# Fitting a nanobody to a lipocalin-like protein

A cysteine on a loop stands out in this binding site, among acidic side chains and strands lined with leucines and aromatic rings. The target is a lipocalin-like domain-containing protein from Cytophagales, and the binder is a nanobody. Every structure here is modelled, and every binding outcome is a prediction drawn from those models, not a measurement.

Target sequence: MKTLRFPLYLALGAAALLSSCKKDKDKDEVKPKTKTELLTDKSWMMTAQTITPGLRTSSGEVVTDLYAQMDACDQDDLLQFAKPDGYTLNEGATKCNPNGPQSYPGTWSFGSNESTLTLKLGNQDPNTYTVQEISDNTMRLTESGTSGGTSYTITYTFSKR

Starting nanobody: QVQLVESGGGLVQAGGSLRLSCAASGSISGYYSMGWYRQAPGKQRELVATIFSDGSTNYADSVKGRFTISRDNAKNTVYLQMNSLKPEDTAVYYCRHRNPTNIGTRDYWGQGTQVTVSS

This is the structural model for those sequences.
Amino acid sequence: MKTLRFPLYLALGAAALLSSCKKDKDKDEVKPKTKTELLTDKSWMMTAQTITPGLRTSSGEVVTDLYAQMDACDQDDLLQFAKPDGYTLNEGATKCNPNGPQSYPGTWSFGSNESTLTLKLGNQDPNTYTVQEISDNTMRLTESGTSGGTSYTITYTFSKR
Amino acid sequence: QVQLVESGGGLVQAGGSLRLSCAASGSISGYYSMGWYRQAPGKQRELVATIFSDGSTNYADSVKGRFTISRDNAKNTVYLQMNSLKPEDTAVYYCRHRNPTNIGTRDYWGQGTQVTVSS
């Protein structure tokens, strides 16, 4: 049995759902928002982070809820996306380091017919996440990896703010 | 992957001192912060001290002036010097390492080391 405590985050998956607009006007057409418009129109705050299969701790407990492991100062972080490719990780209302910067700049891009989202902050290696959903109110991304020969998936859920 | 191992806990009389160490292994070439948390029986885990990558520190009010966090980057080790220990400092002490990711942070936690301060 391998004991892992929050070692890795990686992605998989498919499909943003666009909400169907109610069409009730003969004179004006309401076009569905593109994935880029949905991604970039407001900030995103994480509301859930889960790992499948769960991590077994050294005490034998199985952990699936990684969001509960985050400090409150990390839980109010905002992901901000600007056209054409600007990405900002903003510390939100509270900073874990009160003397640190309010935000960290980077870049974003879609790939694979908008089924993947690649993020890069500063000098870090980029990560590519699978887009499970981008809608008016929800973004869901996944990543997958292998630890000790066991495959796992981490699912991130965000709401607009 | 990063693994953290705490050491240096034990039993000490009130007024005494202990030095905790947290050795990190694995790929740790970037971090936002390293720190110490503690959890006493029946209580929530609480922050004790944090040292950030820019060298700045933050301490819980209950330990200011008595505890000092420091690091040795060459050894990938963070320390907590605990002086003037009180019975209310009795707890399991956990080391934490926060690393940046492109979507936020990744946290690593140690297994904990017991500190017991007798009156």

Numbering runs sequentially along each chain, with no antibody scheme. Each mutant is made from the running best, initially the starting nanobody, and compared with it.

## The tip of CDR3

Binder Thr101 only grazes target Leu121 and Gln124, so what does the longer side chain of T101M do? Computed binding goes down, and the substitution is dropped. The model finds no reliable pose, which leaves the cause uncertain, though room may be limited here.

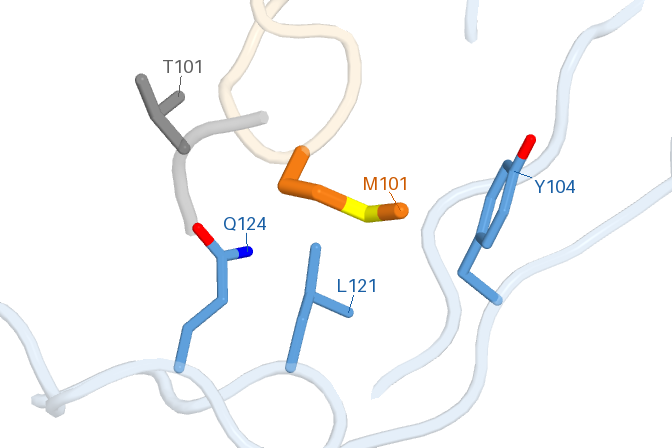
T101M laid onto the earlier design's pose, with the old side chain gray, the new one orange, and target Tyr104, Leu121 and Gln124 blue. These views use one predicted model apiece and draw its polar contacts as dashes; the text follows the consensus of the predictions, so the two can differ.

What about T101I/Y108D, which keeps a branched side chain at 101 and replaces binder Tyr108, a residue with no lasting target contact? The pair is predicted to impair binding and is not kept. Its placement is uncertain. Isoleucine, like methionine, adds bulk and removes a hydroxyl, but either substitution could be responsible.

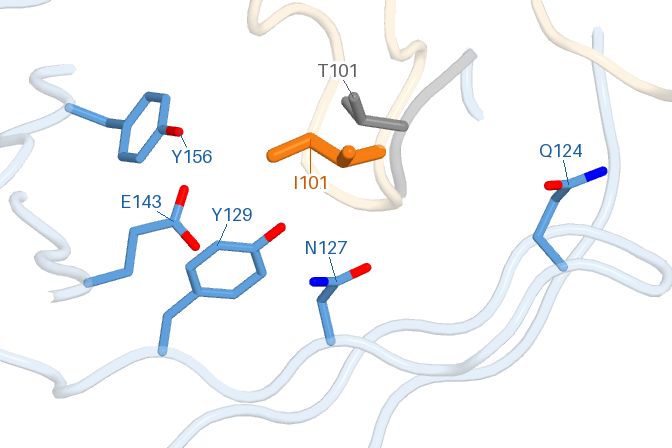
T101I with target Gln124, Asn127, Tyr129, Glu143 and Tyr156.

Binder Ile103 rests against Tyr129, Tyr156 and Phe158 on the target's strands, while binder Arg106 has no regular partner. How does I103L/R106K fare? It is less likely to bind, by the model, and is set aside. No dependable pose emerges to explain the cost of these conservative substitutions.

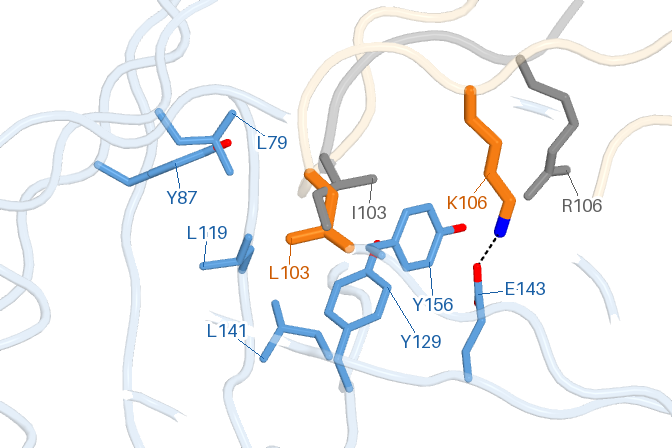
I103L/R106K with target residues including Tyr87, Leu119, Tyr129 and Tyr156.

What does I103L do alone, against the same aromatic rings? Predicted binding is essentially unchanged, and the starting nanobody stays the running best. Leucine keeps the aromatic contacts and reaches target Leu119, while binder Asn102 loses its hydrogen bond to target Asn127. The patch seems to accept either isomer, so the previous loss probably comes from R106K or the combination.

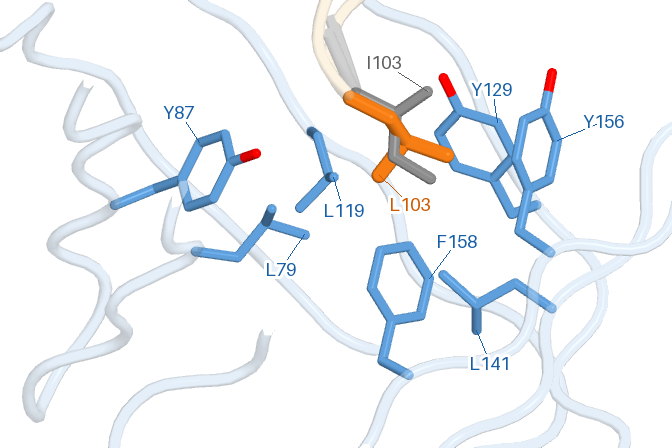
I103L with target residues including Leu119, Tyr129, Tyr156 and Phe158.

## CDR2 and the end of CDR3

Binder Asp54 brushes target Asn97, and binder Tyr108 makes no consistent contact. What follows when D54N/Y108F removes a charge from one and a hydroxyl from the other? Predicted binding is reduced, and neither substitution is carried forward. With no trustworthy pose, the contacts offer no explanation.

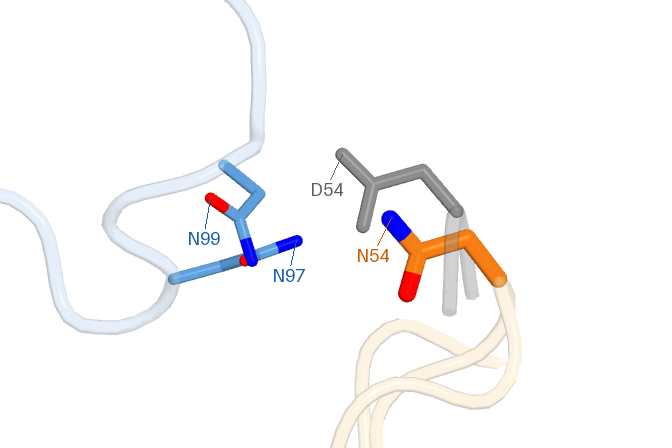
D54N with target Asn97 and Asn99.

Does R106S/Y108D matter, given that it makes CDR3 more negative at positions with no stable hold on the target? It is predicted to be neutral, and the running best stands. Neither new residue finds a steady partner, which may explain the tolerance. This also makes T101I the likelier cause of the T101I/Y108D result.

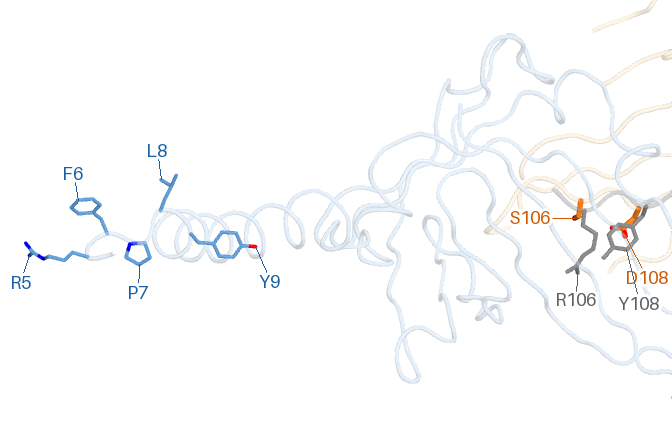
R106S/Y108D with target Arg5, Phe6, Pro7, Leu8 and Tyr9.

Binder Phe52 lies against the target's loop cysteine, Cys96, and its neighbour Asn97. What happens when F52L/Y108A removes both this ring and that of the unengaged binder Tyr108? The pair is predicted to be deleterious and is discarded. The model cannot place it with confidence, but suspicion falls on position 52, where there is a contact to lose.

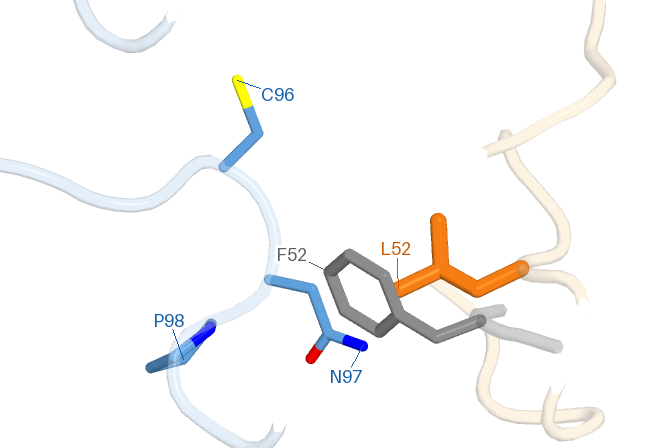
F52L with target Cys96, Asn97 and Pro98.

And if F52L comes alone, altering only the side chain against target Cys96 and Asn97? Computed binding again goes down, so phenylalanine stays. The pose is uncertain here too, but F52L is enough to cause the drop. A flat ring probably covers this loop in a way that branched leucine cannot.

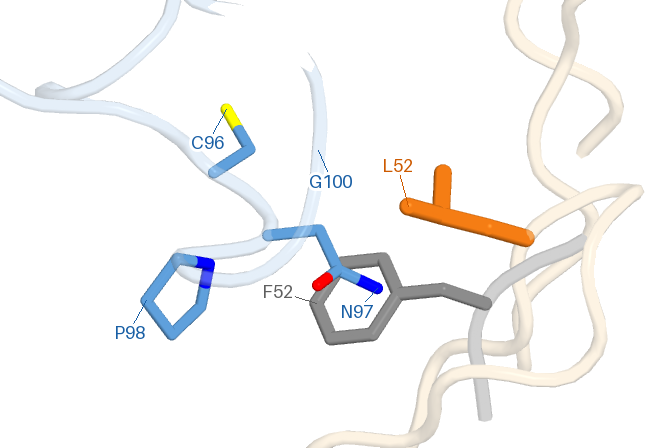
F52L with target Cys96, Asn97, Pro98 and Gly100.

## Around the acidic patch

Binder Arg96 forms a salt bridge with target Asp71, and binder Thr105 just reaches target Asp74. Where does R96K/T105V lead? Predicted binding is improved, and this mutant becomes the running best. Lysine preserves the salt bridge, while valine settles against Asp74. Trading a hydroxyl for a methyl may give closer packing, though neither substitution is tested alone.

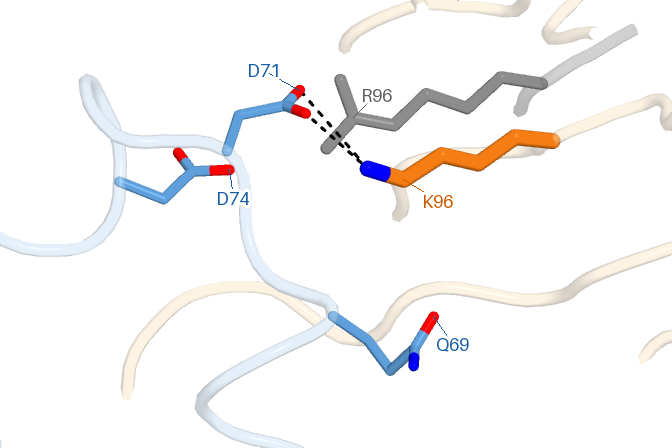
R96K with target Gln69, Asp71 and Asp74.

Binder Pro100 sits against target Gln124. What comes of P100R, which exchanges a rigid ring for a long, positive side chain? Computed binding goes up, and P100R joins the running best. The arginine forms salt bridges with target Asp77 and Glu91 and lies along target Leu89 and Tyr104. The gain plausibly comes from pairing with acidic groups that proline cannot engage.

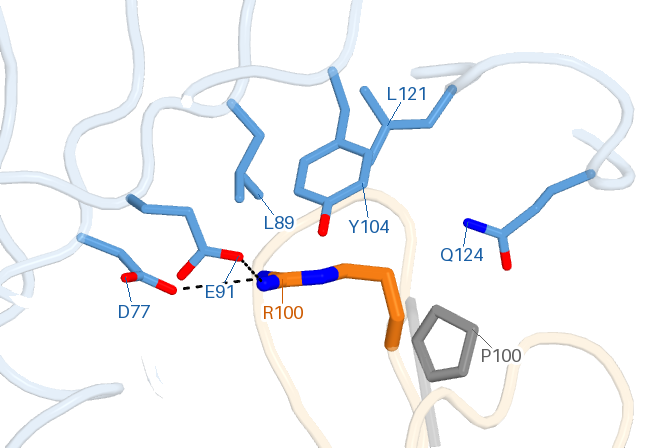
P100R with target residues including Asp77, Leu89, Glu91 and Tyr104.

Binder Phe52 still covers target Cys96 and Asn97, and binder Thr101 now skims target Leu89, Leu121 and Gln124. How does the interface take F52K/T101H? Predicted binding is sharply reduced, and the mutant is rejected. No reliable pose is found. Losing the ring at 52 and enlarging 101 both echo earlier losses, but their shares cannot be separated.

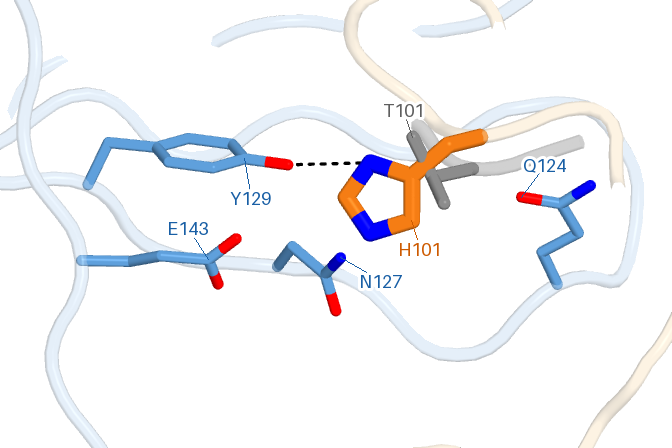
T101H with target Gln124, Asn127, Tyr129 and Glu143.

Binder Lys96 pairs with target Asp71, while binder Asp107 lies near another negative charge, target Asp74. What is the effect of K96R/D107I? It is predicted to be beneficial and becomes the running best. The restored arginine keeps the salt bridge and hydrogen-bonds to the backbone of target Gln69, a residue the new isoleucine also touches.

Elsewhere, binder Tyr31 meets target Tyr104, and binder Arg100 gains a salt bridge with target Asp74 while leaving Leu89. Binder Tyr37 loses a hydrogen bond to target Asp71. Relief of charge repulsion is a likely reason for the gain, although the two substitutions are not tested apart.

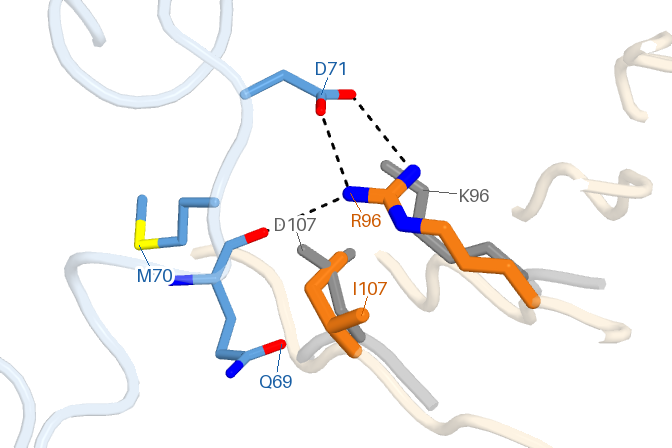
K96R/D107I with target Gln69, Met70 and Asp71.

## The strands and the rim of the site

Binder Asn102 hydrogen-bonds to the backbones of target Leu119, Leu121 and Asp125, as well as to Gln124 and Asn127. It also touches target Leu119 and Lys120, and its own backbone bonds to target Tyr87. What does N102D do to this network? Computed binding holds about level, and asparagine is retained.

Aspartate lacks the amide's donor group and loses the bonds to the target backbone and Gln124. It keeps those to Tyr87 and Asn127, adds one to target Tyr129, and fits against Leu119 and Leu121, while binder Arg100 regains target Leu89. These gains may offset the losses.

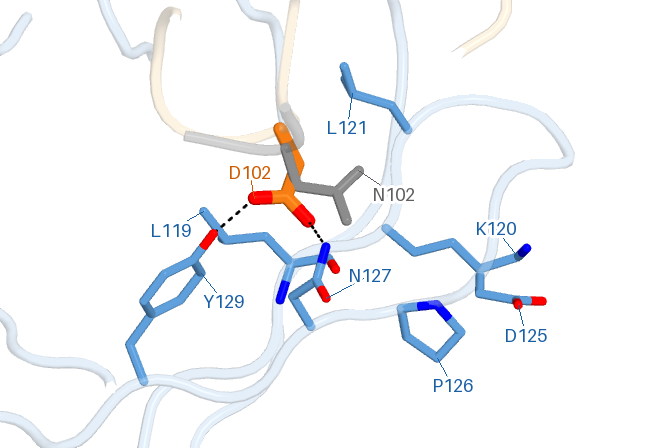
N102D with target residues including Leu119, Leu121, Asp125, Asn127 and Tyr129.

Suppose S56H/N102M replaces the same well-connected asparagine along with binder Ser56, which hydrogen-bonds to target Asn97: what then? The mutant is about as likely to bind, by the model, so the running best is unchanged. Histidine contacts target Pro98 and bonds to Asn99. Methionine keeps the backbone bond to target Tyr87 and nestles among Leu119, Lys120, Leu121, Gln124 and Tyr129.

Nearby, binder Ile103 trades target Leu119 for Leu79. Nonpolar packing may stand in for the lost hydrogen bonds, though one substitution could be masking the other.

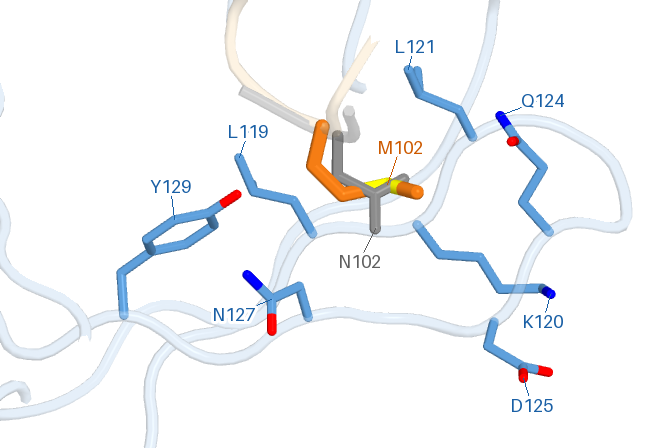
N102M with target residues including Leu119, Lys120, Leu121, Gln124 and Tyr129.

In CDR1, binder Tyr31 leans on target Tyr104 and Gln124, while in CDR3, Val105 touches target Met70 and Asp74. Does Y31D/V105I shift the balance? The pair is predicted to be neutral and is not adopted. Aspartate stays against Tyr104 and hydrogen-bonds to it, and isoleucine keeps Asp74 but not Met70. Each position retains a partner, which may be why little changes.

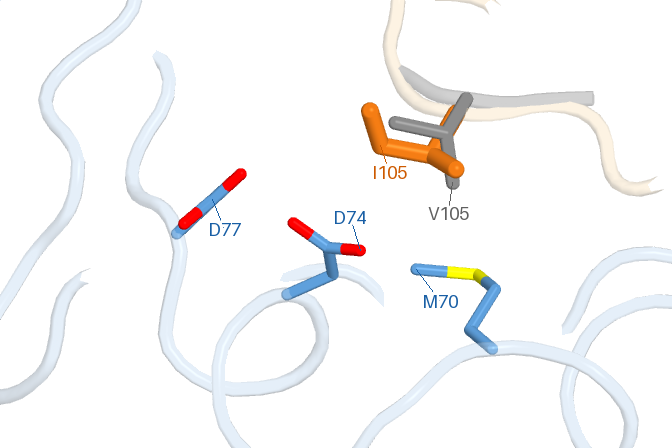
V105I with target Met70, Asp74 and Asp77.

## The whole interface

The best design overall carries P100R/T105V/D107I, with binder position 96 back at its original arginine. Its predicted binding is greatly improved over the start, and its interface is modelled with confidence.

Final nanobody: QVQLVESGGGLVQAGGSLRLSCAASGSISGYYSMGWYRQAPGKQRELVATIFSDGSTNYADSVKGRFTISRDNAKNTVYLQMNSLKPEDTAVYYCRHRNRTNIGVRIYWGQGTQVTVSS

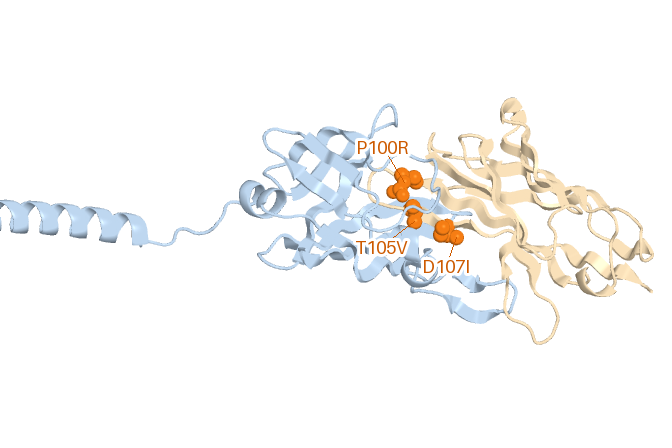
The final complex, with the target pale blue, the binder pale orange and the side chains that differ from the start as orange spheres.

The predictions favor a binder that meets this target's acidic patch with positive side chains: arginine or lysine at 96 for target Asp71, Arg98 for target Asp74, and Arg100 for target Asp74, Asp77 and Glu91. Beside them, they favor branched nonpolar residues at binder positions 105 and 107, though both arrive in double mutants.

The modelled interface also relies on binder Phe52 against the cysteine loop, and on isoleucine or leucine at 103 against the aromatic strands. Binder position 102 appears to accept either hydrogen bonding or nonpolar packing, with its backbone bonded to target Tyr87 in each case. The predictions argue against removing the ring at binder position 52 or enlarging Thr101, and probably against leaving a negative charge at 107, beside target Asp74.